# Fitting a minibinder to the sheet of a GGDEF domain protein

The surface this binder covers is mostly β-sheet, flanked by a helix and several loops. Aromatic and other nonpolar side chains lie across it, with lysine and arginine close by. It belongs to a GGDEF domain-containing protein from Dorea longicatena.

The target sequence: MRVFFYVKIYAFLSVSINHVEYFKGKYGMLYTENILRKGVQIFQKSTKEDVKICRVSENIFYFWLMESVELEIYIQQLKEAFRKKGEEEDLPFSFSNGIVI

The starting design, an 84-residue minibinder: PSEKIEFLKKLLEALENGDPEEARRLIQEFLKDNPDVAEKAAKIEVYSNDEDDDLVVMVIKLIAVLASEDDDLRELLKQILKKR

Modelled complex:
Amino acid sequence: MRVFFYVKIYAFLSVSINHVEYFKGKYGMLYTENILRKGVQIFQKSTKEDVKICRVSENIFYFWLMESVELEIYIQQLKEAFRKKGEEEDLPFSFSNGIVI
Amino acid sequence: PSEKIEFLKKLLEALENGDPEEARRLIQEFLKDNPDVAEKAAKIEVYSNDEDDDLVVMVIKLIAVLASEDDDLRELLKQILKKR
């Protein structure tokens, strides 16, 4: 394994996309999954850092940050991206996070 | 309980030391003894901006499975990742 001789985990986040039961009740399960995947797209596009994201349940994700990053700035960028997308789609689009480091 | 904890400690140490061969060996032995974890790890969706090494992907999946199932393991992982 020449390129990756070790894995360095710099930070670990638990992220929960909010309002899933509201979306299911109003729009049904298929549309709710589409909403959740739009959230995943934002998670993937909002940073240049080496970030790995595991979807551990329907709306809960673990973020693995493999490089040093200003965590507060990163989280704020994600929240701003969600706010903008929520305005565009007219949805209450947000997430809650727990920080390990 | 202590077997999963010891595995995580040894795995993370091997990765910190840049020893992917040891990490692969530890994973193979652990999954042989824990087929339920292997099954759950295979179902984890992983999203990344880069093409990743299969070792990195497997490590992430294993830690995600173990941390999601056991609060003690999740707390241990938090302590290990705190670097001072």

Nobody has measured binding here; all structures and outcomes are computed predictions.

At the start, binder residues E45 and Y47 sit on a short strand that pairs with the target backbone at R55 and I53. The binder's fourth helix lies across target C54, Y62 and W64, while its fifth reaches target I9, F12 and I101. Each mutant is made from the best design so far, called the template, and compared with it. Changes always refer to binder residues.

## The helices and the paired strand

As a result of A64V+K78L, predicted affinity is neither gained nor lost. On the fourth helix, alanine 64 rests against target C54, and valine extends that reach to F12, Y62 and W64. On the fifth, leucine 78 meets target I9 and I101, where lysine only grazed V100. However, the binder shifts, and its I44 and I60 leave target C54 while its L77 leaves target F12. The gains and losses may cancel, and the starting design remains the template.

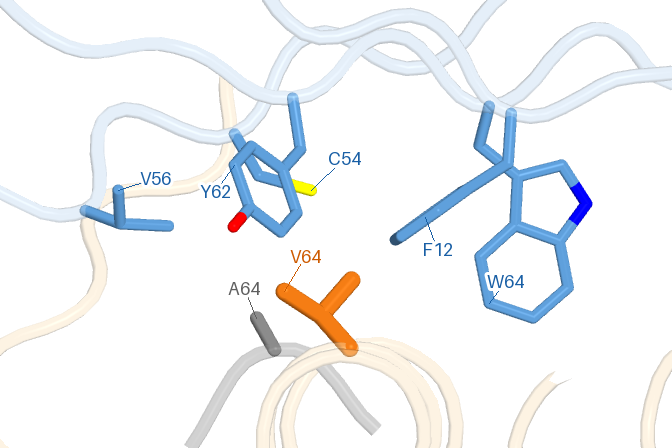
A64V, with the old side chain in gray, the new one in orange, and target F12, C54, V56, Y62 and W64 in blue. Here and below, any dashes link polar atoms that lie close in one sampled model; the text counts only contacts that most of the models share.

Here's the takeaway for E16D: predicted binding holds steady. This first-helix glutamate only brushes target Y6. Aspartate keeps the charge on a shorter side chain, and a backbone hydrogen bond to Y6 appears, but it brings no clear advantage and the change is dropped.

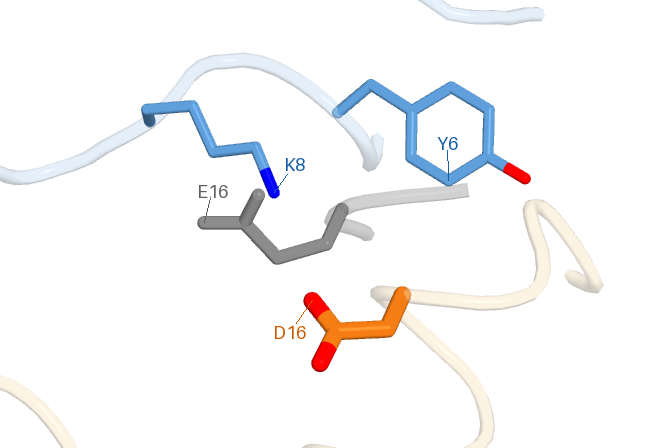
E16D beside target Y6 and K8.

Summary for Y47V+K78A: a neutral result in the prediction. The strand's tyrosine lies against target V40, Q44 and I53. Valine keeps the nonpolar contact with V40 and I53, along with the backbone pairing, which suggests that the ring is dispensable. Alanine 78 touches target I101, but the binder moves and its E45 loses a salt bridge to target R37. Neither change is kept.

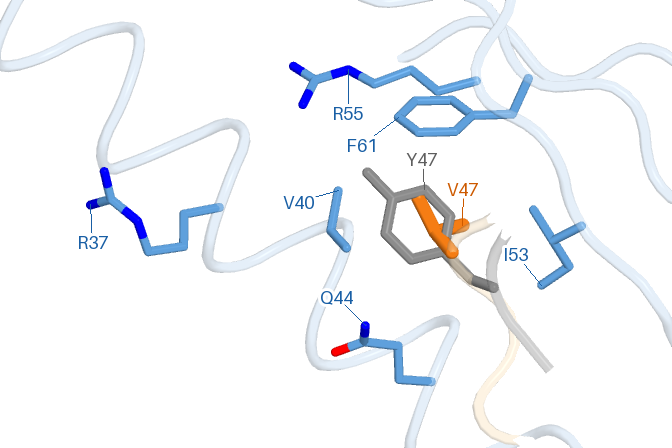
Y47V among target R37, V40, Q44, I53, R55 and F61.

The changes are D19E+I63S, and the predicted hold on the target is looser. Loop position 19 has no lasting target contact with either acid. On the fourth helix, serine 63 still touches target W64, but a small polar group is probably a poorer partner for tryptophan than isoleucine is. The binder also shifts, breaking the salt bridge from its E45 to target R55. The two changes are not tested separately, and both are discarded.

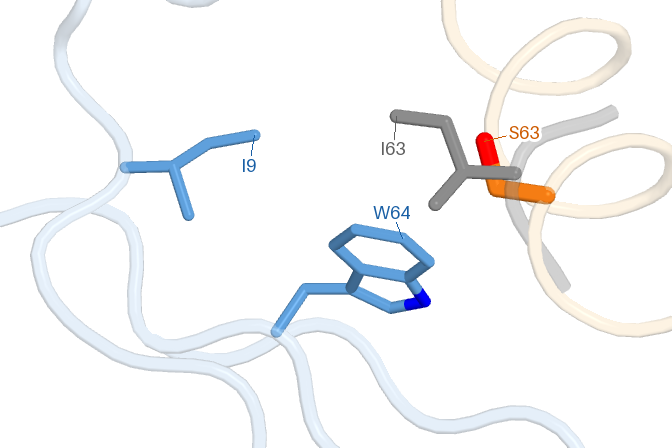
I63S near target I9 and W64.

Versus the template, D53I+A64M is predicted to be the weaker binder. Loop residue D53 has no stable target contact beforehand, while A64 sits against target C54. The mutant cannot be placed reliably, so there are no new contacts to read. Methionine may be too long for the space at 64, though the loop change could also be responsible. The template stands.

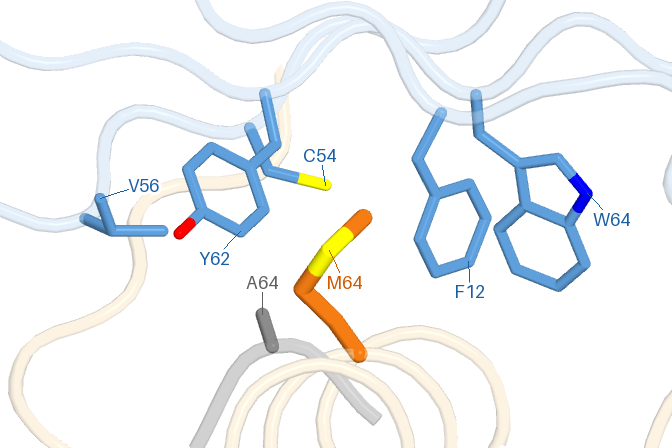
A64M with target F12, C54, V56, Y62 and W64.

Predicted binding by P20F+Y47Q trails that of the template by a wide margin. Proline 20, on the second helix, only skims target F4, whereas Y47 is well embedded in the interface. No dependable bound arrangement emerges for the mutant. Polar glutamine may suit target V40 and I53 less well than tyrosine or valine does, but replacing the proline could matter too. Both changes are left behind.

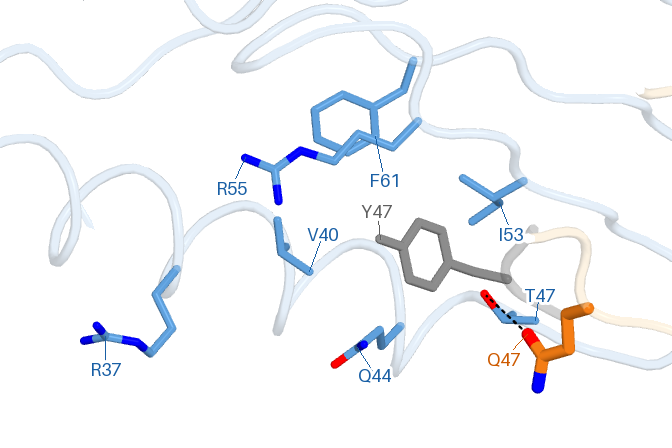
Y47Q with nearby target residues, including V40, Q44 and I53.

## Around the rim of the contact

As a result of S68H, the binder gains predicted affinity. Serine 68, on the fourth helix, touches only target Y62. Histidine keeps that neighbor and also reaches the target's V56 and I60. Its flat ring probably covers nonpolar surface that serine is too small to reach. Because this is a single change, the credit is clear, and S68H joins the template.

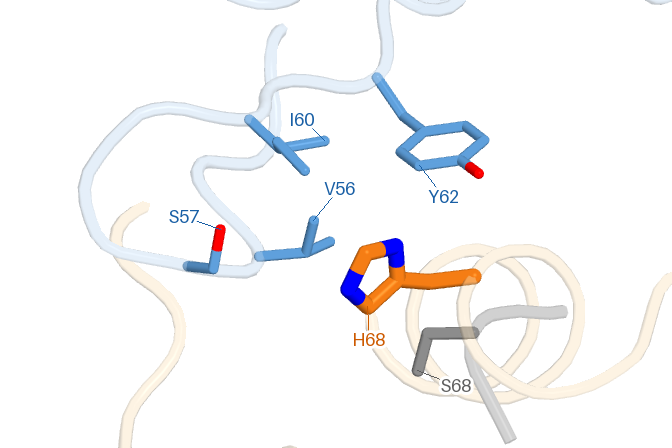
S68H beside target V56, S57, I60 and Y62.

The takeaway for G18Q+Y47F is that computed binding stays about level. Loop residue 18 goes from grazing target F5 to resting against F4. Phenylalanine 47 preserves the tyrosine's packing and backbone pairing and adds target F61, so the hydroxyl seems unnecessary. Hydrogen bonds from binder S48 and N49 to the target disappear, and the pair is not adopted.

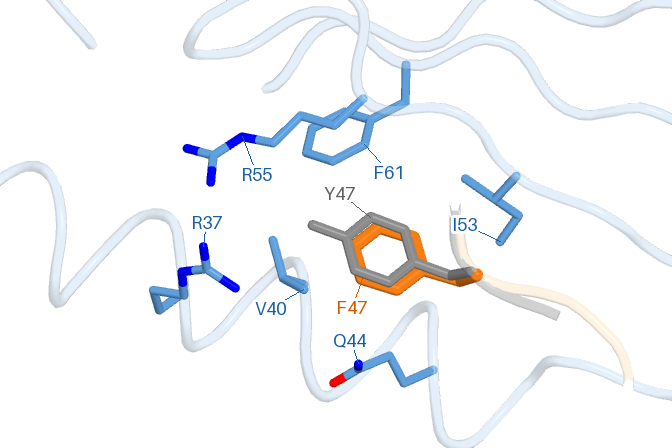
Y47F among target R37, V40, Q44, I53, R55 and F61.

In summary, E16N is predicted to be neutral. In the current template, glutamate 16 has no persistent partner on the target, and asparagine finds none either. Removing the charge apparently costs little, and E16 stays.

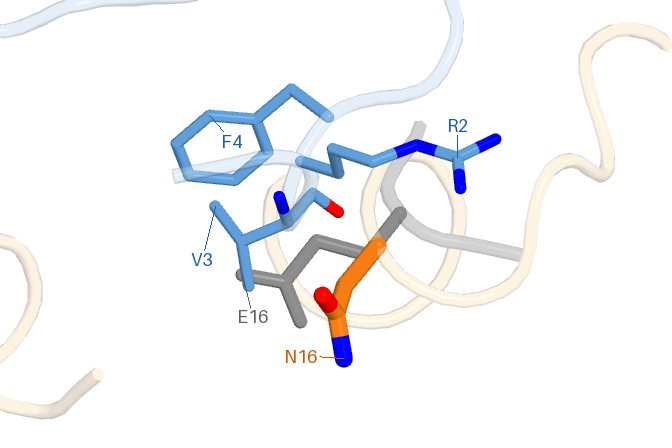
E16N near target R2, V3 and F4.

## The fourth helix and its neighbors

With I60A+R84Y, the modelled hold on the target is neither tighter nor looser. Binder I60 lies against target K52, C54 and W64, and alanine retains only W64. At the binder's tail, tyrosine gives up the arginine's hydrogen bond to the backbone of target V7. New contacts elsewhere, including binder I63 against target F12, may compensate. The template is unchanged.

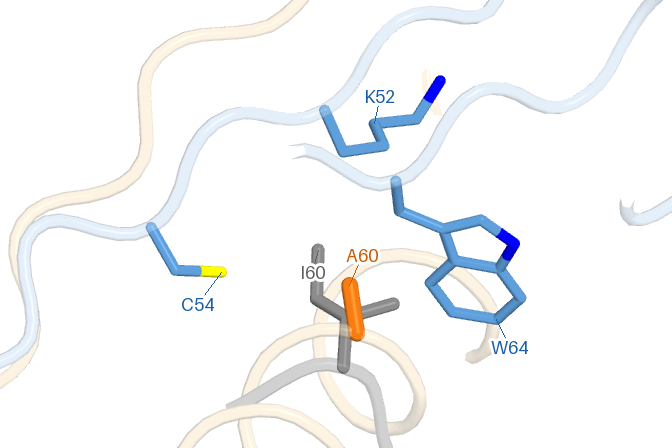
Binder change I60A facing target K52, C54 and W64.

Versus the template, I60F is expected to be an equally good binder. The ring keeps the isoleucine's partners and adds target F12, I53 and Y62. Meanwhile, binder E45 loses its salt bridge to target R55, and binder S48 its hydrogen bond to target K52. Broader packing seems to be traded for polar contacts, and isoleucine stays.

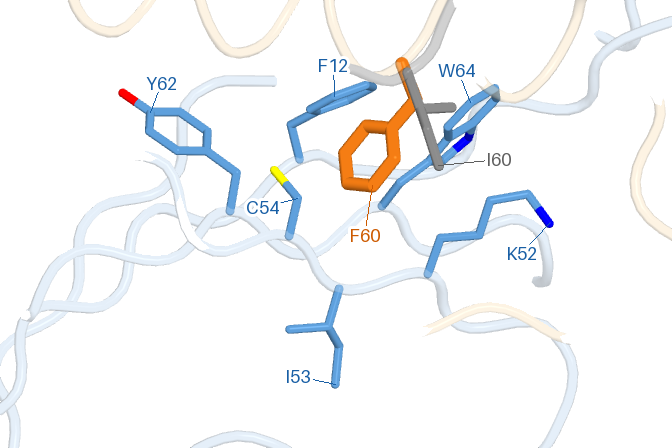
Binder change I60F among target F12, K52, I53, C54, Y62 and W64.

Predicted binding by L55W resembles that of the template. Although position 55 belongs to the fourth helix, neither leucine nor tryptophan holds a contact with the target here. Extra nonpolar bulk presumably offers little without a surface to cover, and the change is set aside.

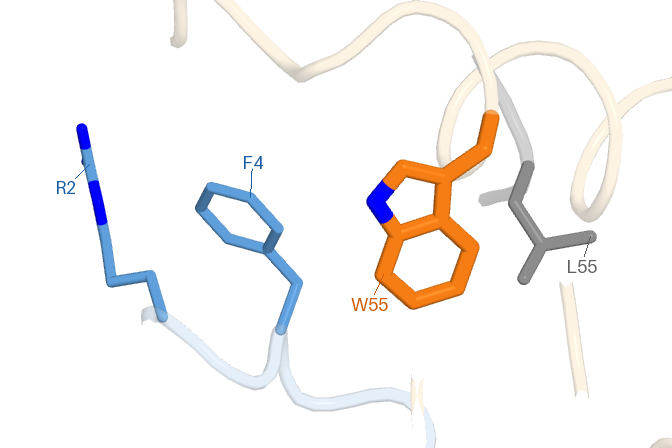
L55W with target R2 and F4.

As a result of P20E, computed affinity neither rises nor falls. The second-helix proline rests on target F4 in this template, while glutamate makes only glancing contact with target R2. The opposite charges form no steady salt bridge, and proline is retained.

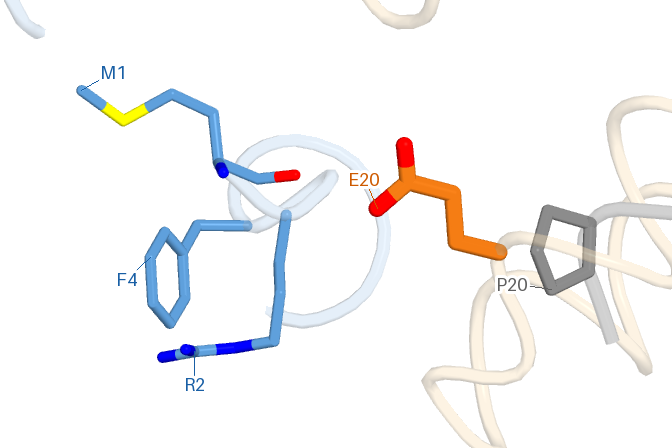
P20E near target M1, R2 and F4.

## The strand and the face of the sheet

Here's the takeaway for E45P+Y47K: predicted binding deteriorates sharply. In the template, E45 forms salt bridges with target R37 and R55, and both strand residues pair with the target backbone. The mutant has no trustworthy placement, so any explanation is an inference. Proline lacks both the negative charge and the backbone NH used in strand pairing, while lysine brings a charge toward nonpolar target V40 and I53. Either could be damaging, and neither is kept.

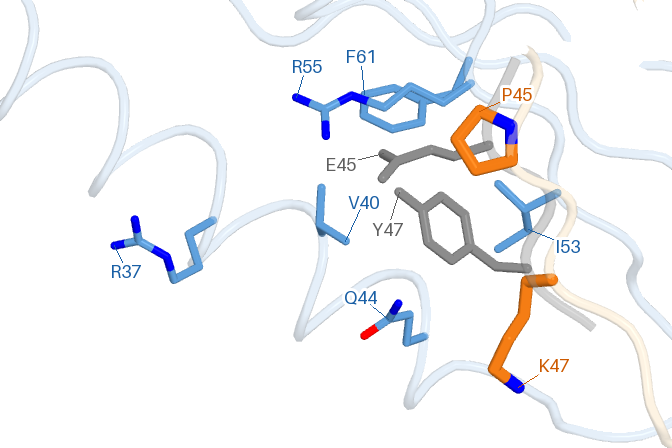
E45P+Y47K opposite target R37, V40, Q44, I53, R55 and F61.

Summary for I44T+A64T: a predicted improvement. Just before the strand, threonine 44 keeps the isoleucine's contact with target V56 but gives up C54. Threonine 64 holds on to target C54 and Y62, adds V56 and forms a hydrogen bond with W64. Binder H68 also gains a hydrogen bond to target Y62. Threonine is about the size of the valine tolerated earlier at 64, and its hydroxyl may be a useful addition, although the effect of I44T cannot be separated out. Both changes enter the template.

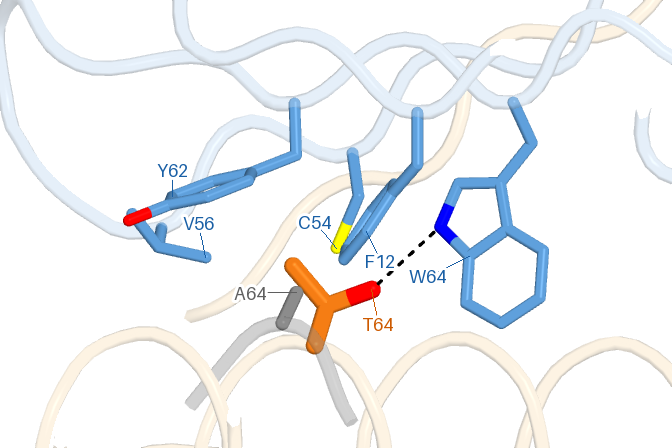
A64T among target F12, C54, V56, Y62 and W64.

The change is K61F, and the predicted hold on the target is far looser. At this fourth-helix position, lysine and phenylalanine alike only brush target C54. Binder T64 loses contact with target V56, but that hardly explains so large a drop. Lysine remains.

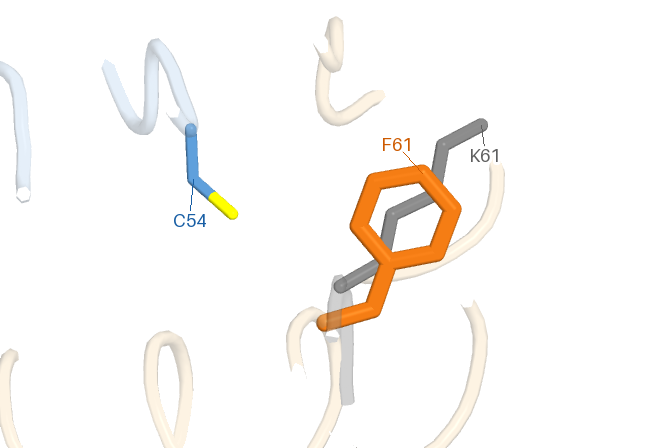
K61F near target C54.

Versus the template, V46W+A67I is predicted to be the stronger binder. On the strand, valine 46 only skims target I53 and C54, whereas tryptophan settles against K52 and C54. On the fourth helix, alanine 67 touches target F12, and isoleucine extends to Y62 and W64. Both larger side chains plausibly fill spare room, though their separate contributions are unknown. Elsewhere, binder L15 gains a backbone hydrogen bond with target F5, while binder V59 leaves target F4. Both changes are carried forward.

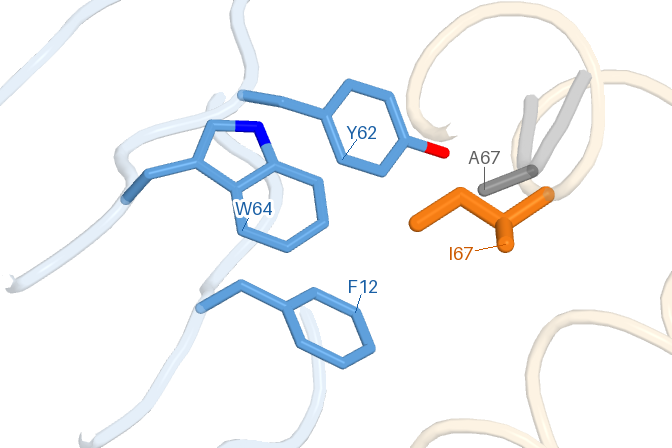
A67I facing target F12, Y62 and W64.

## The whole interface

The best design carries I44T+V46W+A64T+A67I+S68H. It is predicted to bind far better than the starting design, and its interface is modelled with confidence.

Its sequence: PSEKIEFLKKLLEALENGDPEEARRLIQEFLKDNPDVAEKAAKTEWYSNDEDDDLVVMVIKLITVLIHEDDDLRELLKQILKKR

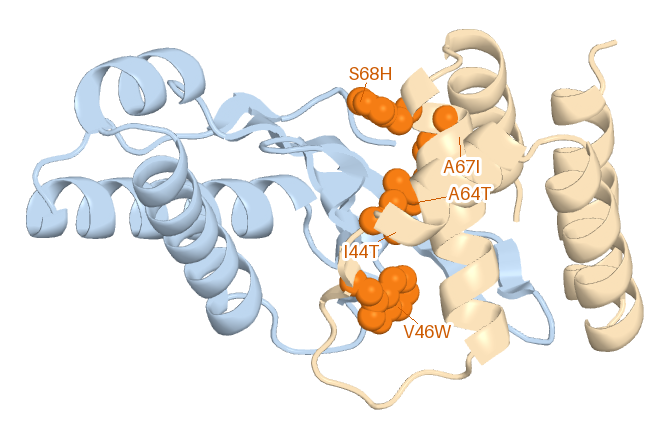
The final complex, with the target in pale blue, the binder in pale orange, and side chains that differ from the start as orange spheres.

The predictions favor a binder strand that pairs with the target backbone at I53 and R55. Glutamate at binder position 45 complements target R37 and R55, and position 47 suits a side chain with nonpolar surface: tyrosine, phenylalanine or valine. The best design also has threonine at 44 and tryptophan at 46, each introduced alongside another change.

On the fourth helix, the predictions favor close coverage of target F12, C54, V56, Y62 and W64. Histidine at binder position 68 has the clearest support, with compact threonine at 64 and isoleucine at 63 and 67 completing the patch. Binder position 60 accepts both small and large nonpolar residues, and the changes tried at 16 and 55 make little difference.

The predictions argue against phenylalanine at binder position 61. Less certainly, since these changes come in pairs, they also discourage proline at 45, glutamine or lysine at 47, serine at 63 and methionine at 64. Overall, they favor filling the space over the target's aromatic patch while leaving the strand pairing intact.